# Reshaping a nanobody against a Paenibacillus CBS domain-containing protein

The surface covered by this nanobody, on a CBS domain-containing protein from Paenibacillus, was a patchwork of loops bordered by helices and strands. Every structure here was modeled, so each effect on binding is a prediction rather than a measurement.

Target: MTTTAISTDLKLADLMRPAPIVYDHHTCRQALRLMFEHPESKCLVLCNPVDEPVGLLMSEMFFLKVSGRFGMDTFYKEPAMKLAHKAPLTVDITTAPHTVLAMAMDRHPMQQNDCIIVTDGGKLAGAVYVADLLALQ

Starting nanobody: DVQLQASGGGSVQAGGSLRLSCVASQNLLRFWWLGWYRQVPGSQRERVALIQFSTIDYAGSVEGRFTISRDNAKNSIYLQMNNLKPEDSAVYYCRALLGKQYWGQGTQVTVSS

This is the structural model for those sequences.
Amino acid sequence: MTTTAISTDLKLADLMRPAPIVYDHHTCRQALRLMFEHPESKCLVLCNPVDEPVGLLMSEMFFLKVSGRFGMDTFYKEPAMKLAHKAPLTVDITTAPHTVLAMAMDRHPMQQNDCIIVTDGGKLAGAVYVADLLALQ
Amino acid sequence: DVQLQASGGGSVQAGGSLRLSCVASQNLLRFWWLGWYRQVPGSQRERVALIQFSTIDYAGSVEGRFTISRDNAKNSIYLQMNNLKPEDSAVYYCRALLGKQYWGQGTQVTVSS
């Protein structure tokens, strides 16, 4: 069995990036505005009032769905939660990066590149991109 | 390293006002998220107000009564709390996020009926 090439000196805190937060009262219009204010982020994370993650929006797919010809009429005033992935991969900040990569690659093929939500004490800390985990190999 | 120092708590009668301050040891423009949270014993810290870039968000229970603001020249964020209610009694914490979360030490707010 081969050893994973991911560096054992790096931690999720070194790899994670800020992710914009969407709350349950935000509409798709408001989530789009937040997305445009954070062009560096691949995702938005939906949180409850105590900042526990409850969903994920991948920015590109969310944009495409809402900004299509009829998407604005259908979704613009709807809650952003309606379009969210409700069971995203979520890991504690102390989880080893190689473990996170293995978990990410065990996901359904349509979700294997989705961002991974990182928590600290159950609360949103950031997001990790699969590409950044793969780059460590 | 980032240090956050919260102050301005105290005791007040219901209907009164308080202004909380939080001073950062670094330029506020570096942070993506700045906010106020509160905690009563036995509960988790919950969001009161959050600034994400240009977007401001309030918890429903405080909307219309509380106002978050920032003064970049003083590296400070504020929470103006008006029409205070006994259920607003809690320890209030400021928070900043820049790749890592930073929390201030709490400041106690007590609202008597």
């Amino acid at each position: 069995m081969t050893t994973t090439a991911i560096s054992t000196d790096l931690k999720l805190a070194d790899l994670m990036r800020p992710a914009p937060i969407v709350y349950d009262h935000h509409t798709c219009r408001q989530a789009l505005r937040l997305m445009f204010e954070h062009p560096e982020s691949k995702c938005l994370v939906l949180c409850n009032p105590v900042d526990e993650p409850v969903g994920l929006l991948m920015s590109e797919m969310f944009f495409l769905k809402v900004s299509g010809r009829f998407g604005m009429d259908t979704f613009y005033k709807e809650p952003a939660m309606k379009l969210a992935h409700k069971a995203p991969l979520t890991v504690d900040i102390t989880t080893a990066p190689h473990t996170v990569l293995a978990m990410a690659m065990d996901r359904h093929p349509m979700q294997q590149n989705d961002c991974i939500i990182v928590t600290d004490g159950g609360k949103l800390a950031g997001a990790v991109y699969v590409a950044d985990l793969l780059a460590l190999q | 390293d980032v240090q956050l120092q919260a102050s301005g708590g105290g005791s007040v009668q219901a209907g009164g006002s308080l202004r909380l301050s939080c001073v950062a040891s670094q330029n506020l423009l570096r942070f993506w998220w700045l906010g106020w949270y509160r905690q009563v014993p036995g509960s988790q810290r919950e969001r009161v107000a959050l600034i994400q870039f240009s977007t401001i968000d309030y918890a429903g229970s405080v909307e219309g009564r509380f106002t978050i603001s920032r003064d970049n020249a003083k590296n400070s964020i504020y929470l103006q709390m008006n029409n205070l209610k006994p259920e607003d009694s809690a320890v209030y914490y400021c928070r900043a996020l820049l790749g890592k979360q930073y929390w201030g030490q709490g400041t106690q707010v007590t609202v008597s009926s």

Numbering runs sequentially along each chain, not by an antibody scheme. Each candidate was built from, and compared with, the incumbent, the best design so far. Substituted residues always belong to the binder, and the residues they touch to the target.

## CDR2 and CDR3

The starting design had no reliable binding pose, so its contacts were unknown. The first candidate put leucine in place of Phe53 in CDR2. This was predicted to be neutral. The pose remained uncertain, and the starting design stayed.

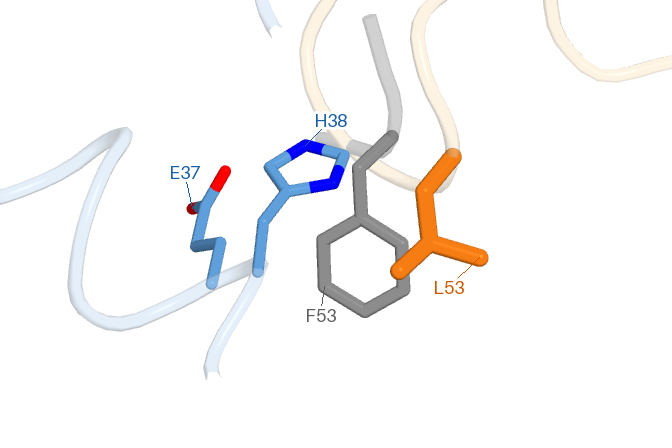
Leucine in place of Phe53 near target Glu37 and His38, with the old side chain gray, the new one orange and target residues blue. Here and below, any dashes link polar atoms that lie close in one sampled model; the text counts only contacts that most of the models share.

The next candidate combined that substitution with serine in place of Leu50 in CDR2 and lysine in place of Arg95 in CDR3. It came out ahead in the prediction and became the incumbent. A pose emerged: Leu53 rested against target His38, Ser50 grazed Tyr23, and Lys95 formed a salt bridge with Asp51. Leu53 alone had done nothing, so at least one of the other substitutions probably mattered.

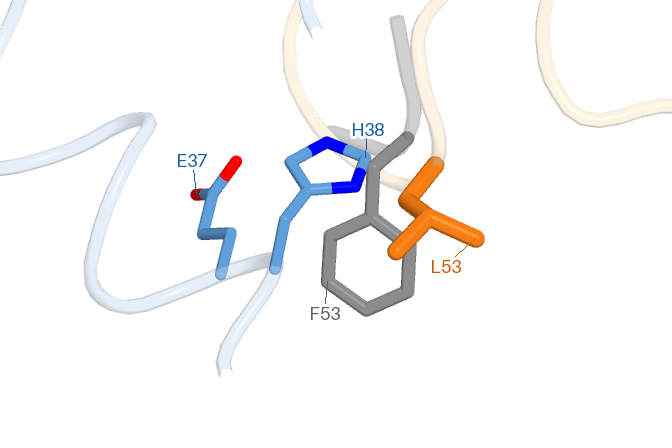
Leucine in place of Phe53, with target Glu37 and His38.

Histidine in place of Tyr58, phenylalanine in place of Leu98 and aspartate in place of Gly99 came next. Tyr58 had grazed target His25, Gly99 had brushed Met16 and Ala125, and Leu98 had no lasting contact. The candidate was superior by the score, and all three were kept. His58 still only grazed His25 and the others held no steady contact, leaving the gain unexplained.

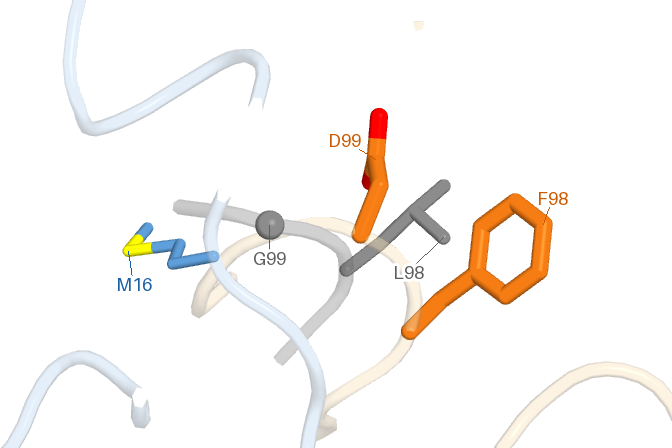
Aspartate in place of Gly99 and phenylalanine in place of Leu98, with target Met16.

## Around target Tyr23 and Glu37

Binder Thr55 lay against target Leu34 and hydrogen-bonded to Glu37, while Asp57 bonded to His25 and His26. A candidate put methionine in place of Thr55, arginine in place of Asp57 and asparagine in place of Ser50, beside Tyr23. It fell far behind in the prediction, with no reliable pose. Losing both a hydroxyl and a carboxylate plausibly broke up the polar network.

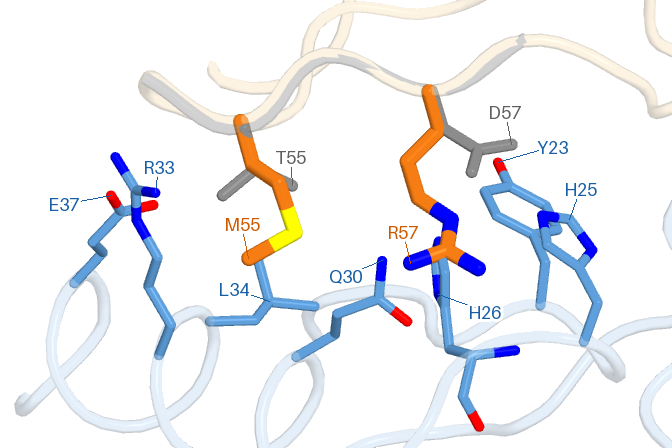
Arginine in place of Asp57 and methionine in place of Thr55, overlaid on the earlier pose near target His25, His26, Leu34 and Glu37.

Another tried serine in place of Thr55, leucine in place of Ser50 and arginine in place of Lys95, the partner of target Asp51. It was far inferior by the score and could not be placed with confidence. Serine keeps threonine's hydroxyl but lacks its methyl, which may have weakened packing on Leu34, though the two reversions could equally have been responsible.

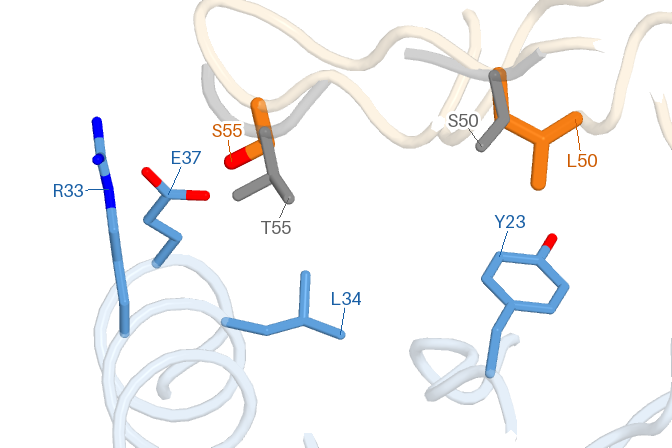
Serine in place of Thr55 and leucine in place of Ser50, overlaid on the earlier pose near target Tyr23, Leu34 and Glu37.

## CDR1 and the loop around target Ile21

Binder Trp32 covered target Pro18, Ala19 and Ile21, and Ser54 hydrogen-bonded to Glu37. Serine in place of Trp32 was tested with tyrosine in place of Ser54 and threonine in place of Ser50. The set was predicted to be strongly deleterious, and the pose dissolved. Stripping a large ring from a nonpolar patch was one likely cost.

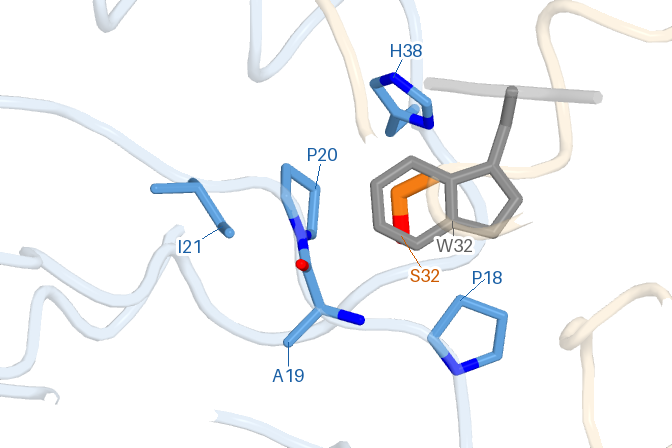
Serine in place of Trp32, with target Pro18, Ala19, Pro20 and Ile21.

Binder Trp33 pressed on target Ile21 and hydrogen-bonded to Tyr23. Leucine in place of Trp33, on its own, came out far ahead in the prediction and made the new incumbent. Leucine kept the Ile21 contact and gave up the hydrogen bond, while binder Ser50 gained one to Tyr23. The smaller side chain probably let the serine and tyrosine meet.

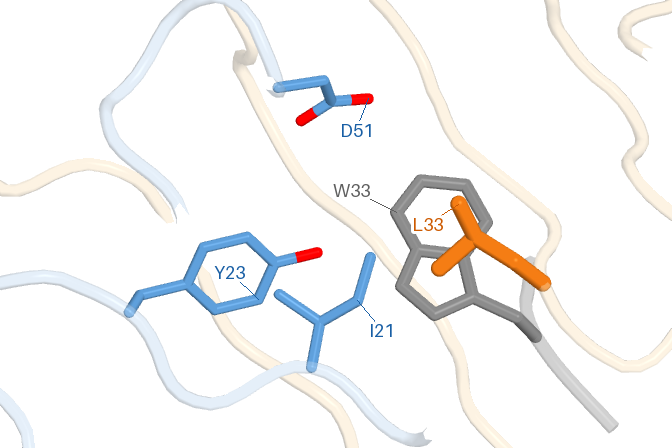
Leucine in place of Trp33, with target Ile21, Tyr23 and Asp51.

## The polar face of CDR2

Binder Ser50 now bonded to target Tyr23, Gln52 to the Ile21 backbone and Ser54 to Glu37. Phenylalanine in place of Ser50, histidine in place of Gln52 and leucine in place of Ser54 together proved far inferior by the score. No dependable pose remained, perhaps because three hydrogen-bonding groups had given way to bulkier ones.

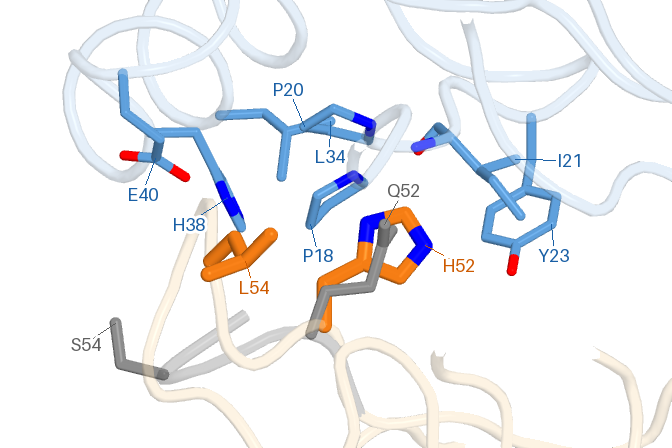
Histidine in place of Gln52 and leucine in place of Ser54, overlaid on the earlier pose near target Ile21, Leu34 and His38.

The same serines were varied again, with leucine in place of Ser50 and lysine in place of Ser54, plus glycine in place of Leu97, which lay against target Ala125. This candidate came out behind in the prediction. Leu50 packed against Ile21 and Tyr23, and its backbone bonded to Tyr23, but the pose shifted and both CDR1 contacts with Ile21 disappeared. Lys54 only grazed Glu37, and Gly97 held no contact. The new packing apparently did not repay these losses.

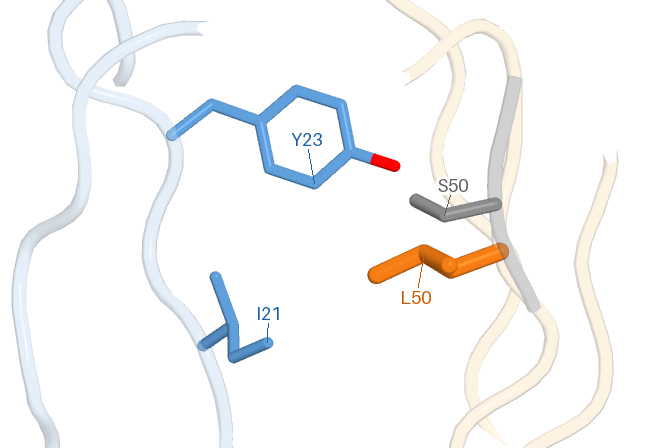
Leucine in place of Ser50, with target Ile21 and Tyr23.

## The target's histidines and strands

Glutamine in place of Asp57, the partner of target His25 and His26, was joined by tyrosine in place of Leu97, on Ala125, and arginine in place of Gln101, which touched Lys123 and the Asp120 backbone. The combination was predicted to be strongly deleterious. Arg101 gained a salt bridge to Asp120, and all three newcomers bonded to target backbone. However, the histidine bonds, the Ser50–Tyr23 bond and the Trp32–Ile21 contact vanished, and these seem to have been worth more.

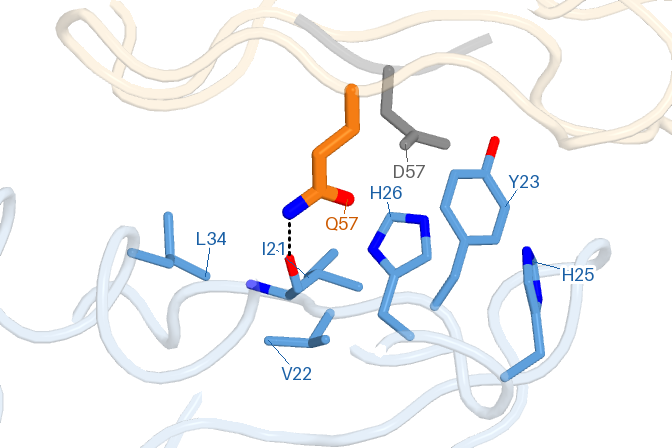
Glutamine in place of Asp57, with target Ile21, Tyr23, His25 and His26.

Next came isoleucine in place of Trp32, over target Pro18, Ala19 and Ile21, with isoleucine in place of Asp99 and asparagine in place of Lys100. Asp99 had brushed Ala13, Met16 and Ile93, and Lys100 had brushed Asp120. The candidate was inferior by the score. Both isoleucines packed around Pro18, while Asn100 held no contact. Positions 32 and 33 both lost Ile21, Ser50 lost its bond and Thr55 left Leu34, suggesting that central contacts had been traded for peripheral ones.

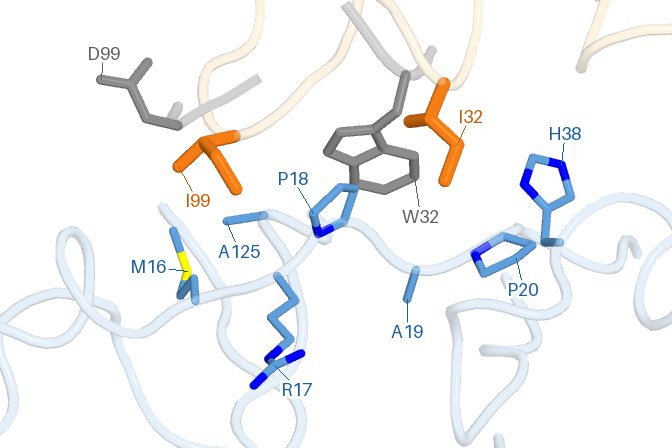
Isoleucine in place of Trp32 and of Asp99, with target Met16 through Pro20 and His38.

Glycine in place of Leu53, glutamate in place of Ser54 and arginine in place of Lys95 altered the partners of target His38, Glu37 and Asp51, respectively. The result was predicted to be roughly neutral, so the incumbent stayed. Positions 53 and 54 lost their contacts, but Arg95 kept the salt bridge and also reached Lys123 and the Leu124 backbone. Either the lost contacts were modest or the gains offset them.

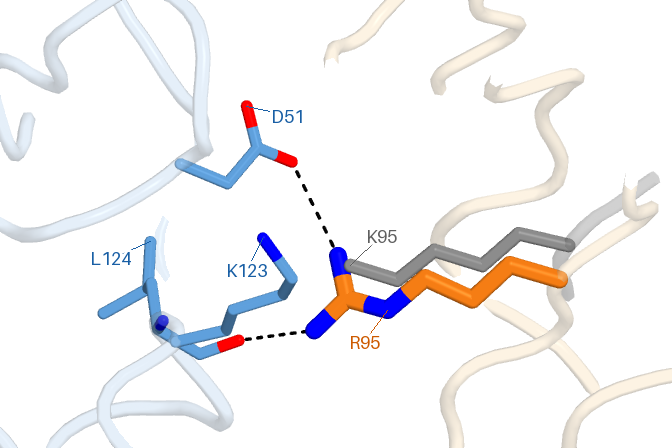
Arginine in place of Lys95, with target Asp51, Lys123 and Leu124.

## The neighborhood of target Tyr23

Proline in place of Ser50 was tested alone, removing the hydroxyl that bonded to target Tyr23. It came out far behind in the prediction. Proline lay against the tyrosine, but the pose moved, binder Ser54 and Thr55 lost Glu37, and Thr55 lost Leu34. The missing hydrogen bond, proline's rigid backbone, or both may have displaced CDR2.

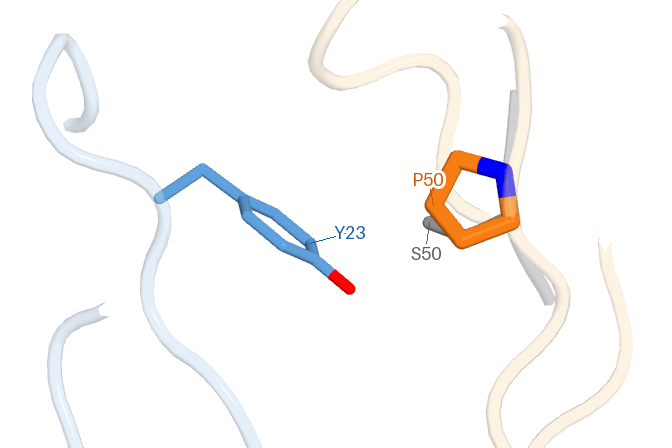
Proline in place of Ser50, with target Tyr23.

Phenylalanine in place of Ser50 returned with leucine in place of Gln52 and tryptophan in place of Thr55, altering the bonds to target Tyr23, Ile21 and Glu37. This was far inferior by the score and yielded no trustworthy pose. Greasy bulk was probably a poor substitute for these hydrogen bonds.

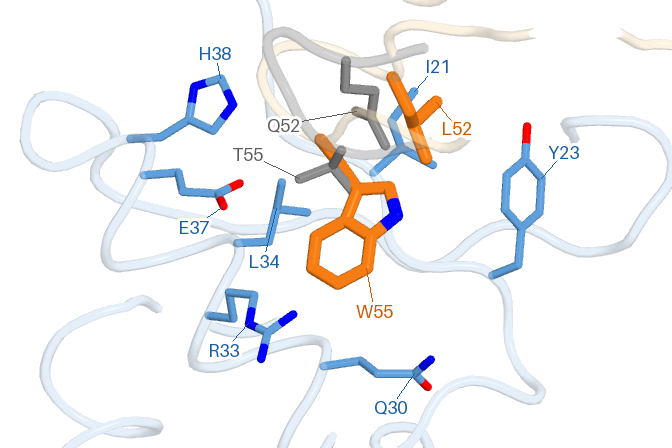
Leucine in place of Gln52 and tryptophan in place of Thr55, overlaid near target Ile21, Leu34 and Glu37.

Another candidate put phenylalanine in place of both Leu33, on target Ile21, and Leu97, on Ala125, with glutamate in place of Gln101, beside Asp120 and Lys123. It was predicted to be strongly deleterious. The rings kept those contacts, but Glu101 sat near the like-charged target Asp51, and the Ser50–Tyr23 bond and Trp32–Ile21 contact were lost. Repulsion and renewed crowding at position 33 were both plausible causes.

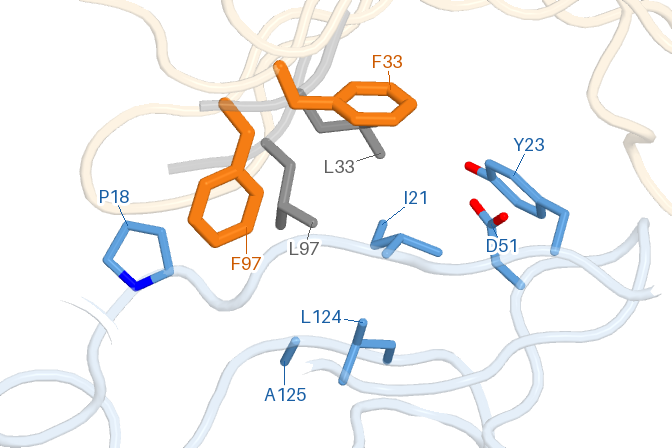
Phenylalanine in place of Leu33 and of Leu97, with target Pro18, Ile21, Tyr23 and Ala125.

Phenylalanine in place of Leu33 was also combined with arginine in place of Ser50, the partner of target Tyr23, and tyrosine in place of Phe98, which grazed Met16 and Ala125. The prediction put this far behind, without a reliable pose. Two larger side chains may have overfilled the space beside Tyr23.

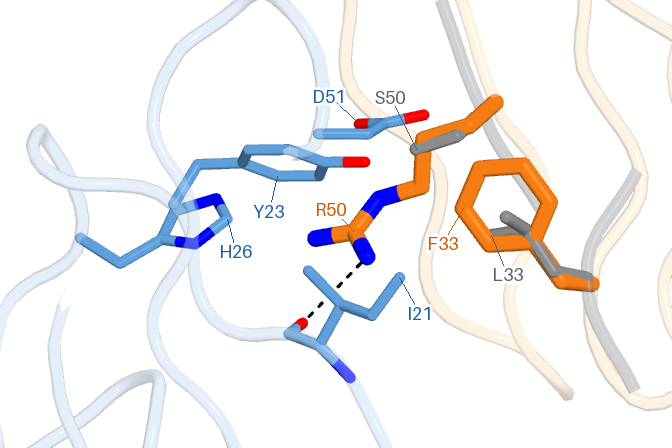
Phenylalanine in place of Leu33 and arginine in place of Ser50, with target Ile21, Tyr23, His26 and Asp51.

Lysine in place of Ser50, aspartate in place of Leu53 and isoleucine in place of Asp99 changed the residues at target Tyr23, His38 and the Met16 fringe. The candidate was far inferior by the score, and its placement was uncertain. Lysine may have been too long for the serine's site, though no single cause was isolated.

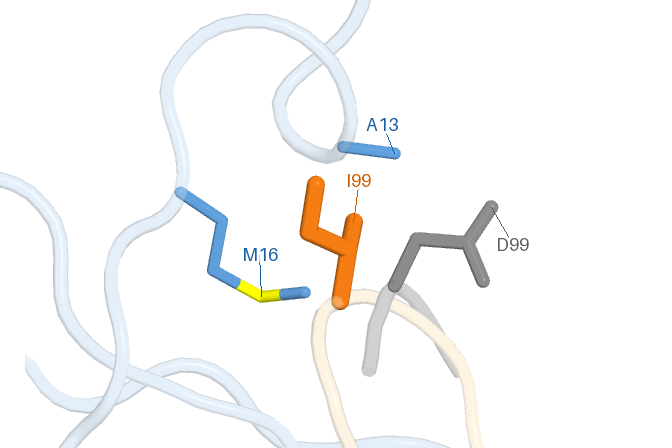
Isoleucine in place of Asp99, overlaid on the earlier pose near target Ala13 and Met16.

## The whole interface

The best design was the incumbent that introduced Leu33, which also carried Ser50, Leu53, His58, Lys95, Phe98 and Asp99. It came out far ahead of the start in the prediction, with a confidently modeled interface.

Final nanobody: DVQLQASGGGSVQAGGSLRLSCVASQNLLRFWLLGWYRQVPGSQRERVASIQLSTIDHAGSVEGRFTISRDNAKNSIYLQMNNLKPEDSAVYYCKALFDKQYWGQGTQVTVSS

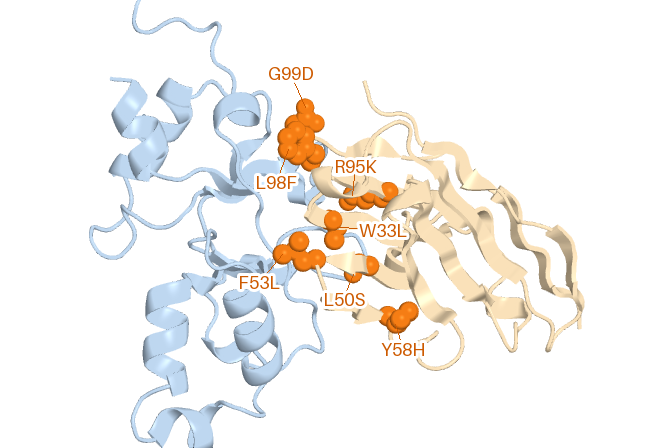
The final complex, with the target pale blue, the binder pale orange and side chains that differ from the start as orange spheres.

The predictions favored nonpolar cover over target Pro18, Ala19 and Ile21, with tryptophan at binder position 32 and the smaller leucine at 33. They favored serine at 50 for Tyr23; every replacement lost ground, although only proline was tested alone. The rest of CDR2 supplied Gln52 for the Ile21 backbone, Thr55 for Leu34 and Glu37, and Asp57 for the histidine pair, while positions 53 and 54 seemed more negotiable.

Target Asp51 suited a positive partner at binder position 95. Binder Leu97 and Gln101 met the strands, and the unvaried framework residues Tyr37, Gln44, Glu46 and Arg47 met the target loop from Pro49 to Asp51.

The predictions argued against aromatic bulk at 33, large or rigid residues at 50, negative charge near Asp51, and new peripheral contacts gained at the expense of those with Ile21 and Tyr23.